# Variants of a nanobody against a Brevibacillus glutaredoxin domain-containing protein

The target was a glutaredoxin domain-containing protein from Brevibacillus.

Target sequence: MAQTVIIYTQKTCGPCQEEKMWLSQQNVAFEDRDIRENDAYFQEAIGLGASMTPVTLIEKDSGDRIVIHGFDKEQLKKRWIFPDPTLFSYTST

Starting nanobody, numbered sequentially along the chain: QLQLVESGGGLVQAGGSMRLSCAASRNVDFLWVGWHRQAPGKQRELVAKIDQGVPDYADSVKGRFTISRDNTKNTVYLQMNSLKVEDTAVYYCAALDASTYRFYWGQGTQVTVSS

This is the structural model for those sequences.
């Protein structure tokens, strides 16, 4: 079962672009929510405790939510890149 | 760290006017500055913003409120005219720093509009 990945971003944010490129290279699907283009997304980010961009929200099928502040590859690898052990993500290799 | 300090709130009769100020504690280049408000029992809502020098307003305040900034004083203003009881709220200043991608909030100033 897939986990949902949402990134709260700004267009002028270099680390935001770096995170999106890196996740794409890892074949991780994500939704980009630009906080300057949509005030509702800005309020969502504030509700998650954000004081900067990027902020990454990972929602697991269990209902658990993980919030990662800034582009943090180690946290992303720990929490998302290694999918649920029950997923057939990489079978053989 | 950068601080934003709101001032100018208080009690005003409906139909009256009030100007809020938001002063930054140091010079920074903000791409985005804005005013939000939160009435009792409601979610915080954007009232007015300046994004890269372009002002924009919530529909509920268009024609009554004017946002402006004085870069020489690192200060943003919200001029509120023709005030209504429903404008009663805590008003918060917010800003996004162009170089760090951080947003900053003030602690708010109360505006109370009596009928």
């Amino acid at each position: 079962m897939a986990q949902t990945v949402i990134i709260y971003t700004q267009k002028t944010c270099g680390p935001c672009q770096e995170e999106k490129m890196w996740l794409s290279q890892q074949n991780v699907a994500f939704e980009d929510r630009d906080i300057r283009e949509n005030d509702a997304y800005f309020q969502e980010a504030i509700g998650l405790g954000a004081s900067m961009t990027p902020v990454t929200l990972i929602e697991k099928d269990s209902g658990d939510r993980i919030v990662i502040h800034g582009f943090d590859k180690e946290q992303l690898k720990k929490r998302w890149i290694f999918p649920d052990p029950t997923l057939f993500s990489y079978t053989s290799t | 760290q950068l601080q934003l300090v709101e001032s100018g709130g208080g009690l005003v009769q409906a139909g009256g006017s009030m100007r809020l100020s938001c002063a930054a504690s140091r010079n920074v280049d903000f791409l985005w500055v804005g005013w939000h408000r939160q009435a009792p029992g409601k979610q915080r809502e954007l009232v007015a913003k300046i994004d890269q020098g372009v002002p924009d307003y919530a529909d509920s305040v268009k024609g009554r409120f004017t946002i402006s900034r004085d870069n020489t004083k690192n200060t943003v203003y919200l001029q509120m005219n023709s005030l209504k009881v429903e404008d009663t709220a805590v008003y918060y200043c917010a800003a996004l720093d162009a170089s760090t991608y951080r947003f900053y909030w003030g602690q708010g100033t109360q505006v109370t509009v009596s009928s």

Binding was never measured, and all structures and outcomes described here were computed predictions.

## L31D and P55I

The first design changed two binder residues: Leu31 in CDR1, which lay against target Arg36, and Pro55 in CDR2, which had no stable contact with the target. When L31D and P55I were introduced, predicted binding became far tighter, and this design became the current lead.

Asp31 formed a salt bridge with Arg36, while Ile55 still had no lasting contact. Pairing a carboxylate with the positively charged arginine probably supplied the gain, although neither replacement was tested alone.

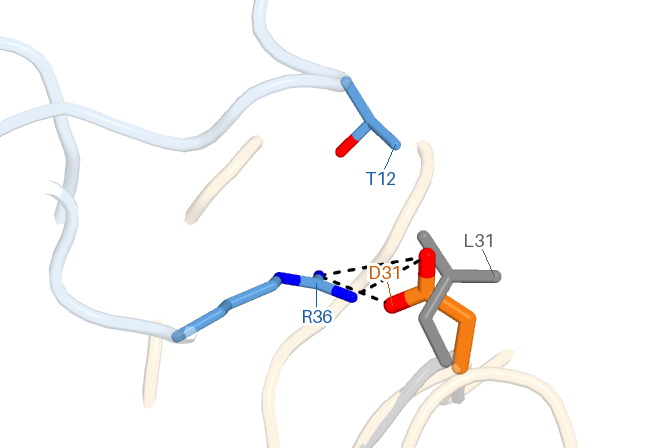
L31D beside target Thr12 and Arg36, with the old side chain in gray, the new one in orange and target residues in blue. In every panel, a dashed line is a polar contact in that particular model; the text goes by what most predictions agree on, which may be fewer bonds.

## Q52D

Q52D replaced a CDR2 glutamine that only grazed target Thr12 and Arg36. Modelled binding improved, and the replacement was carried forward.

Asp52 kept just a faint contact with Arg36, so direct contacts did not explain the gain. Extra negative charge near the arginine may have helped.

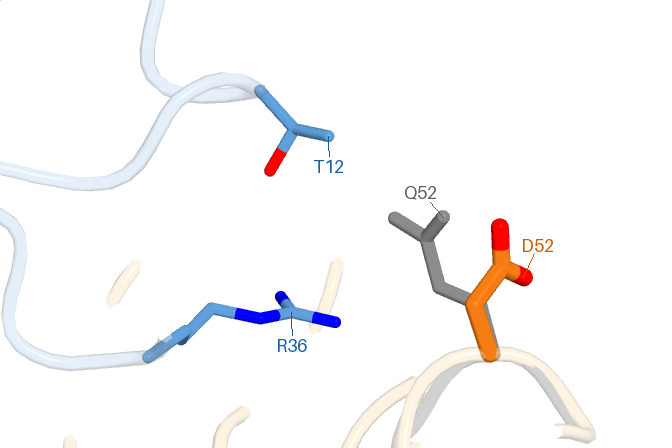
Q52D near target Thr12 and Arg36.

## W32D, L96Q and Y101Q

Binder Trp32 in CDR1 and Leu96 in CDR3 both rested on target Arg36 and Phe42, and Leu96 also reached Gln10. Tyr101 in CDR3 lay against target Cys13 and Pro15, and its backbone hydrogen-bonded to Gln10 and to the backbone of Thr53. Introducing W32D, L96Q and Y101Q sharply lowered predicted affinity.

The variant could not be placed reliably on the target. Exchanging large, mostly nonpolar side chains for polar ones presumably removed much of the packing.

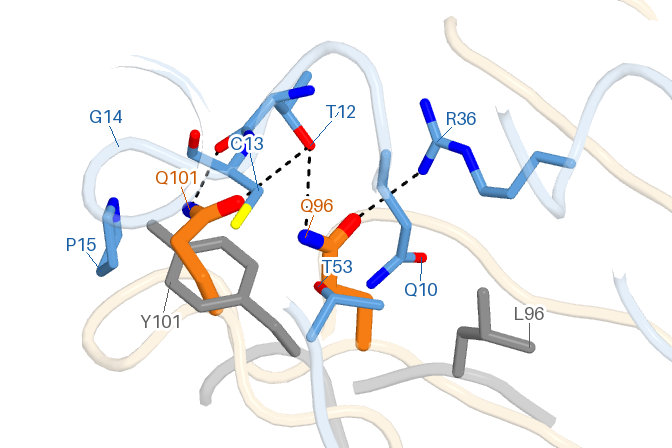
Y101Q and L96Q with target Gln10, Cys13, Pro15, Arg36 and Thr53.

## T100V and Y101L

In CDR3, Thr100 brushed target Met52, while Tyr101 covered Cys13 and Pro15 at the start of a target helix. With T100V and Y101L, computed binding got much worse.

No dependable binding geometry emerged. Leucine may have been a poor substitute for a flat ring against the proline, but a cost from Val100 could not be excluded.

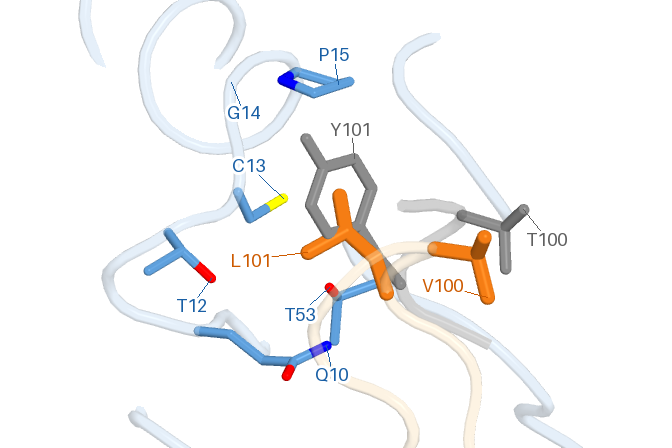
Y101L and T100V with target Gln10, Cys13, Pro15 and Thr53.

## D31L, R102G and F103A

Binder Asp31 held target Arg36 through a salt bridge and a backbone hydrogen bond, and Arg102 in CDR3 leaned on target Met52. Neighbouring Phe103 sat in a pocket of target Ile35, Phe42, Ile46, Ala50, Ser51 and Met52, pairing its backbone with that of Ser51. The model suggested that D31L, R102G and F103A severely hindered recognition of the target.

The binder's position became uncertain. Losing the salt bridge and emptying the pocket were both plausible causes.

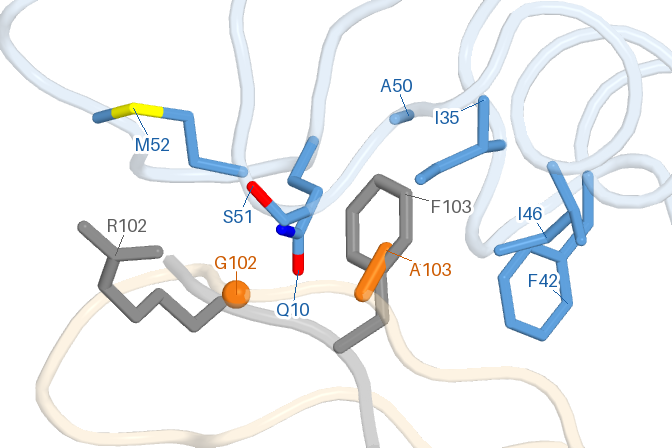
F103A and R102G with target Ile35, Phe42, Ile46, Ser51 and Met52.

## D31W and F103W

Tryptophan next replaced both Asp31, the partner of target Arg36, and the pocket-filling Phe103. When D31W and F103W were introduced, the prediction was far looser binding.

Trp31 made no persistent contact. Trp103 stayed in the pocket, additionally reaching target Ala45 and Thr53 and hydrogen-bonding to the Ala50 backbone, but binder framework residue His36 lost its hydrogen bond to target Asp39. The added contacts apparently could not offset the missing salt bridge, and the larger ring may itself have shifted the binder.

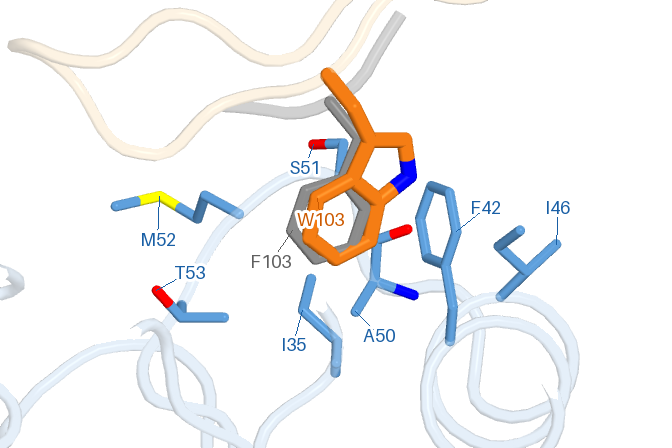
F103W among target Ile35, Phe42, Ile46 and Ala50 to Thr53.

## D31Q, T100L and R102M

This design removed the charge of binder Asp31 opposite target Arg36 and put hydrophobic residues in place of Thr100 and Arg102, both beside target Met52. Predicted binding with D31Q, T100L and R102M worsened greatly.

The complex was too uncertain for contacts to be read. Glutamine cannot form a salt bridge, which made D31Q a reasonable suspect, though its effect was not isolated.

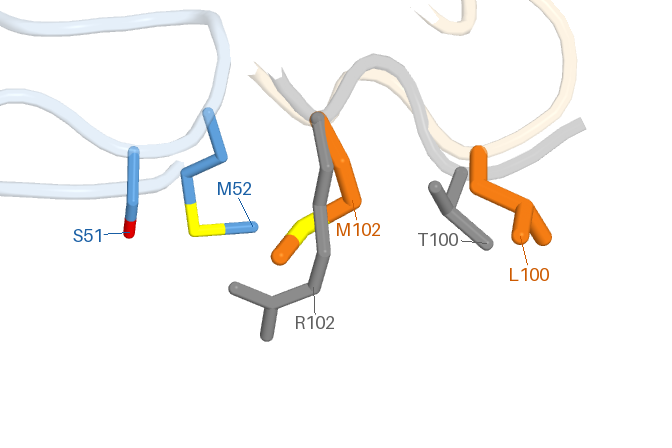
R102M and T100L beside target Ser51 and Met52.

## R102K and F103Y

Conservative replacements were made at binder Arg102, which rested on target Met52, and at Phe103 in the pocket. Introducing R102K and F103Y greatly lowered modelled affinity.

Lys102 only skimmed target Ser51 and Met52. Tyr103 retained the pocket contacts and added a hydrogen bond to the Ala50 backbone, yet binder His36 lost its contacts with target Asp39 and Phe42. As with tryptophan, accommodating a larger side chain that donates a hydrogen bond may have displaced the nearby framework, although the lysine could have contributed.

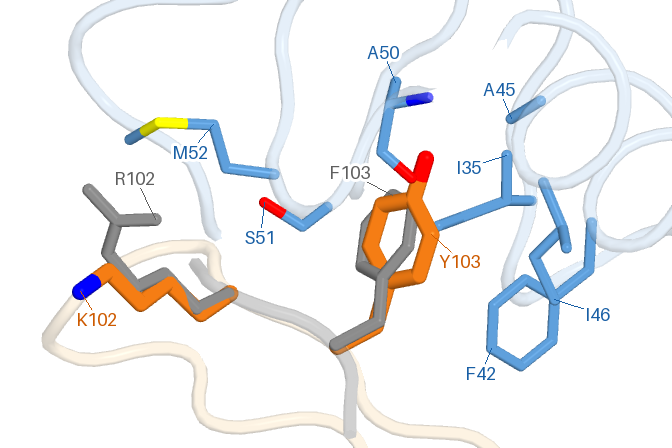
F103Y and R102K with target Ile35, Phe42, Ile46 and Ala50 to Met52.

## W32Y and L96Y

Binder Trp32 and Leu96 shared the surface formed by target Arg36 and Phe42, with Leu96 also touching Gln10. When it came to W32Y and L96Y, predicted binding got far worse.

Tyr32 kept the partners of the tryptophan, whereas Tyr96 left Arg36 and Phe42 and engaged only Gln10, now with a hydrogen bond. The hydrogen bonds from binder His36 to target Asp39 and from binder Tyr101 to Gln10 disappeared. Tyrosine may have been too bulky for position 96, and the smaller ring at 32 may also have mattered.

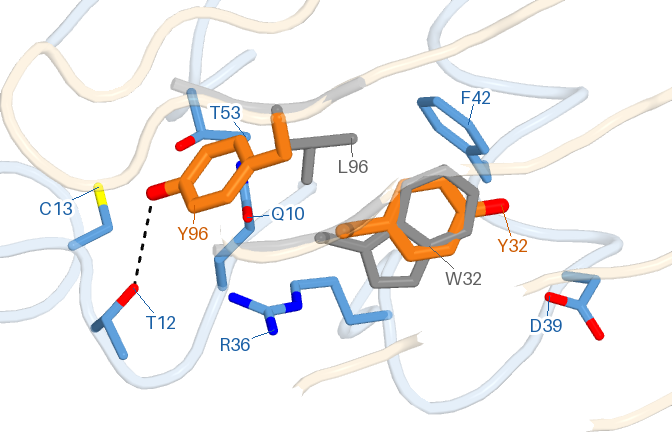
L96Y and W32Y with target Gln10, Arg36, Asp39 and Phe42.

## D52L, S99R and R102A

In the binder, Asp52 lightly touched target Arg36, Ser99 in CDR3 had no regular partner, and Arg102 lay on target Met52. The model suggested that D52L, S99R and R102A enhanced recognition, and this design became the current lead.

Leu52 settled against target Thr12, Arg99 made no stable contact, and Ala102 merely brushed Ser51 and Met52. Binder Leu96 lost its contact with target Gln10. The new packing on Thr12 was a plausible source of the gain, but the credit could not be divided among the replacements.

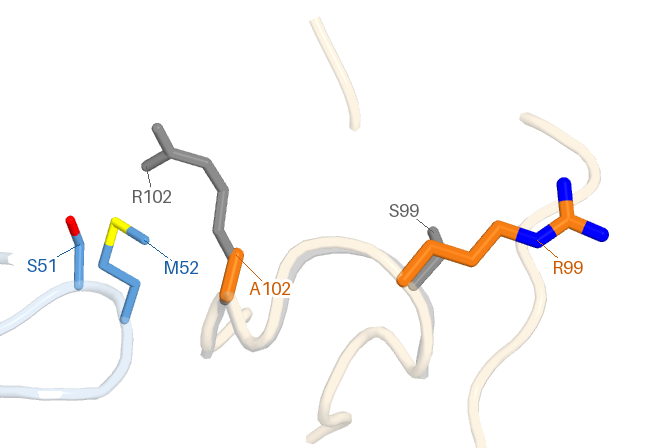
R102A and S99R with target Ser51 and Met52.

## D31E, D51Y and F103Q

In the current lead, Asp31 and the CDR2 residue Asp51 each formed a salt bridge with target Arg36, while Phe103 filled the pocket. When D31E, D51Y and F103Q were introduced, computed binding became much looser.

No trustworthy complex was obtained. Glu31 preserved its charge, so suspicion fell mainly on the lost carboxylate at 51 and on placing a polar amide in a largely hydrophobic pocket.

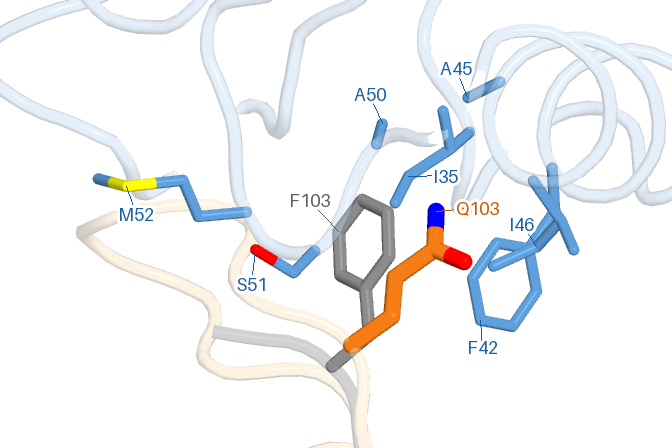
F103Q, with the variant laid onto the earlier design's pose, among target Ile35, Phe42, Ile46 and Met52.

## D51T

This design replaced only binder Asp51, which was paired with target Arg36. Predicted binding with D51T worsened greatly.

Thr51 had no consistent contact, and the surrounding interface rearranged. Binder Trp32 and Lys49 lost contacts with Arg36, and His36 lost its hydrogen bond to target Asp39. Instead, Lys49 formed a salt bridge with Asp39, His36 lay against target Gln43, and binder Ala94 met target Phe42. Asp51 therefore appeared to anchor Arg36 in a way that these new contacts could not replace.

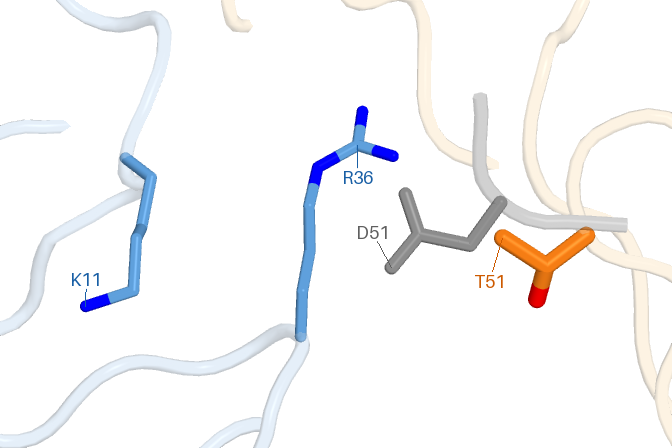
D51T near target Lys11 and Arg36.

## D51Q

The same salt-bridging aspartate was then exchanged for glutamine. Introducing D51Q into the binder steeply lowered its expected affinity.

Gln51 hydrogen-bonded to target Arg36, and binder Tyr101 gained a hydrogen bond to the backbone of target Thr12. Since even a neutral residue that reached the arginine fell far short, the negative charge itself was probably what mattered.

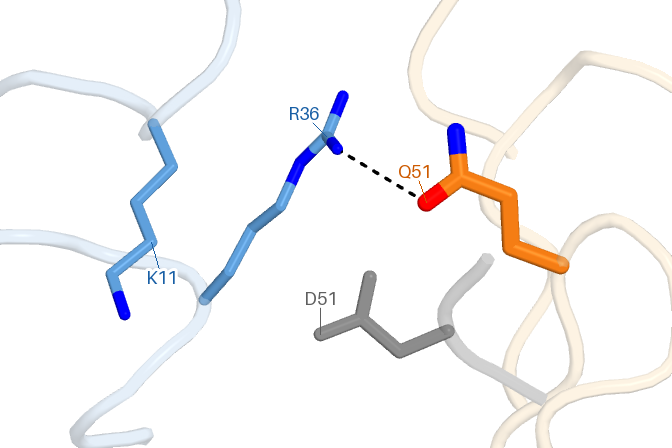
D51Q near target Lys11 and Arg36.

## A102G

Binder Ala102 made only glancing contact with target Ser51 and Met52. With A102G, modelled binding stayed about where it was, and the current lead kept its alanine.

Gly102 touched the same residues just as lightly. Binder Leu96 and Phe103 gained contacts with target Ile35 and Ala45, respectively, while His36 lost a hydrogen bond to target Gln43. The methyl group seemed to contribute little, which also suggested that glycine was not the main problem in the earlier design containing R102G.

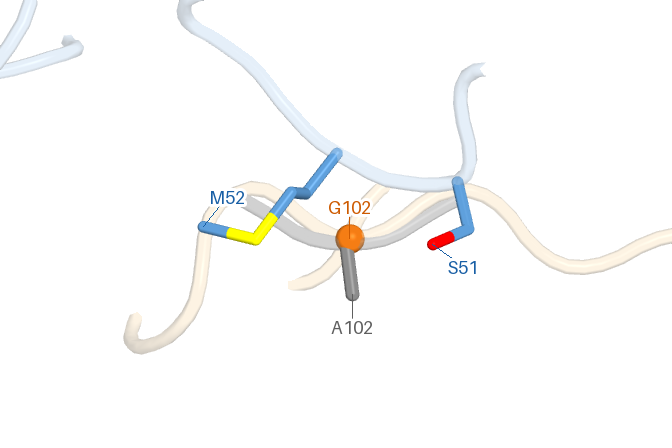
A102G beside target Ser51 and Met52.

## V28I, L52D and A98S

Binder Leu52 rested on target Thr12, whereas Val28 in CDR1 and Ala98 in CDR3 had no lasting contacts. The model suggested that V28I, L52D and A98S hindered recognition, and they were not kept.

Asp52 gave up Thr12 and only grazed target Arg36, while Ile28 and Ser98 remained without partners. Contacts gained by binder Asp31, Leu96 and Phe103 did not compensate. The result was consistent with a preference for leucine over aspartate at 52, though neither comparison isolated that position.

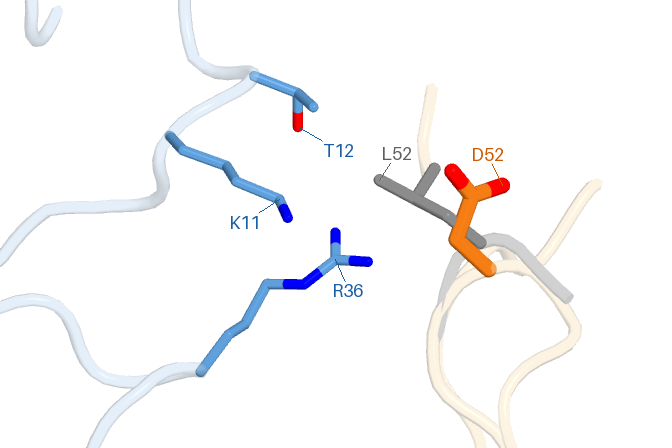
L52D with target Lys11, Thr12 and Arg36.

## L96D and F103I

Binder Leu96 lay against target Arg36 and Phe42, and Phe103 occupied the adjoining pocket. When L96D and F103I were introduced, predicted binding was far looser.

The model found no reliable arrangement of the complex. A carboxylate beside Phe42 would be costly to bury, and the smaller, branched isoleucine probably could not fill the space of a phenyl ring.

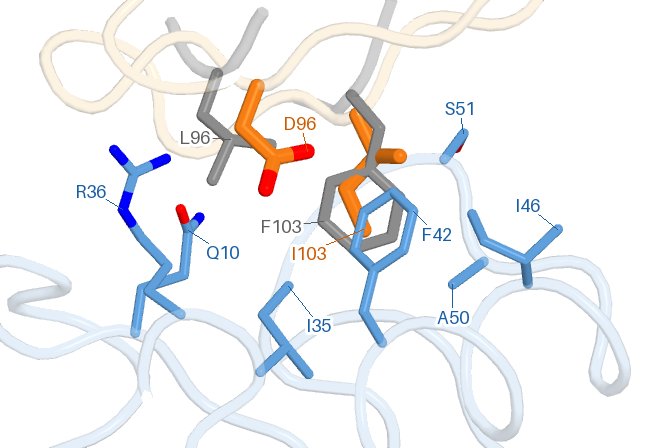
F103I and L96D with target Ile35, Arg36, Phe42 and Ile46.

## D31Y, D51W and Y101N

Aromatic residues replaced the binder aspartates paired with target Arg36, and asparagine replaced the tyrosine lying on target Cys13 and Pro15. Computed binding with D31Y, D51W and Y101N worsened severely.

The binder's placement was too doubtful to interpret. Losing both charge pairing and ring packing was the likely cause, in keeping with the other replacements at these positions.

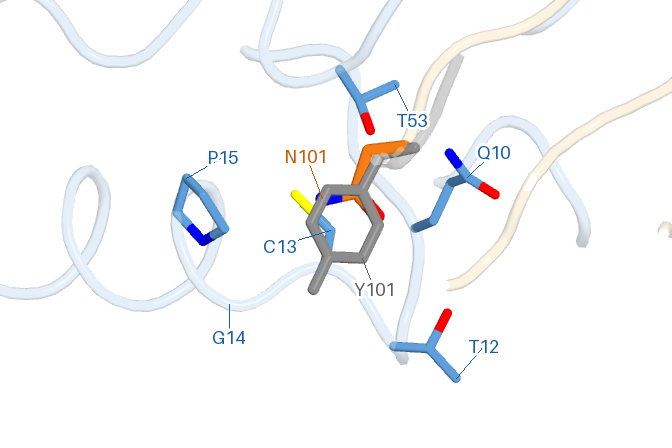
Y101N with target Gln10, Cys13, Pro15 and Thr53.

## L96Q

Binder Leu96, in contact with target Arg36 and Phe42, was here replaced on its own. Introducing L96Q greatly lowered predicted affinity.

Gln96 hydrogen-bonded to Arg36 but no longer lay against Phe42. Binder Phe103 lost contact with target Thr53, while binder Arg44 and Tyr101 gained contacts with target Gln43 and Thr12, respectively. As with tyrosine at 96, a new hydrogen bond seemed a poor exchange for nonpolar packing on Phe42.

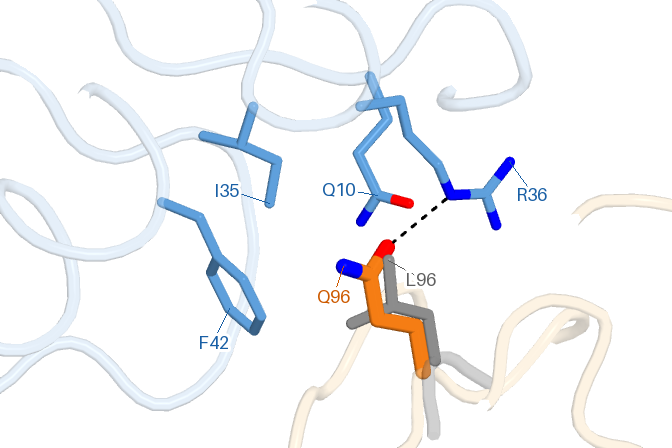
L96Q with target Gln10, Ile35, Arg36 and Phe42.

## The final design and the target's preferences

The best design overall carried L31D, Q52L, P55I, S99R and R102A relative to the start, and was predicted to bind far better, with a confidently modelled interface.

Final sequence: QLQLVESGGGLVQAGGSMRLSCAASRNVDFDWVGWHRQAPGKQRELVAKIDLGVIDYADSVKGRFTISRDNTKNTVYLQMNSLKVEDTAVYYCAALDARTYAFYWGQGTQVTVSS

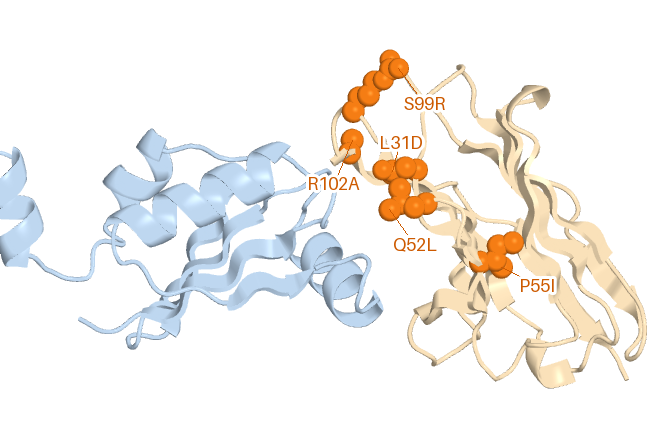
The final complex, with the target in pale blue, the binder in pale orange and side chains that differ from the start as orange spheres.

The predictions favored a binder that met target Arg36 with aspartates at 31 and 51, and that covered Arg36 and the helix residue Phe42 with Trp32 and Leu96. In CDR3 they also favored Phe103 in the hydrophobic pocket and Tyr101 against target Cys13 and Pro15, their backbones bonded to target Ser51 and Thr53, respectively. The evidence was firmest for Asp51 and Leu96, which were replaced singly. Binder His36, Leu46 and Trp105, never varied, lined the target helix from Asp39 to Ile46. At the margins, leucine at 52 appeared useful against target Thr12, and a small residue sufficed at 102.

The predictions disfavored designs that neutralized either aspartate, put a polar or bulky residue at 96, removed the ring at 101, or made residue 103 smaller, larger or more polar. Additional hydrogen bonds did not rescue designs that had lost a salt bridge to Arg36 or packing against Phe42.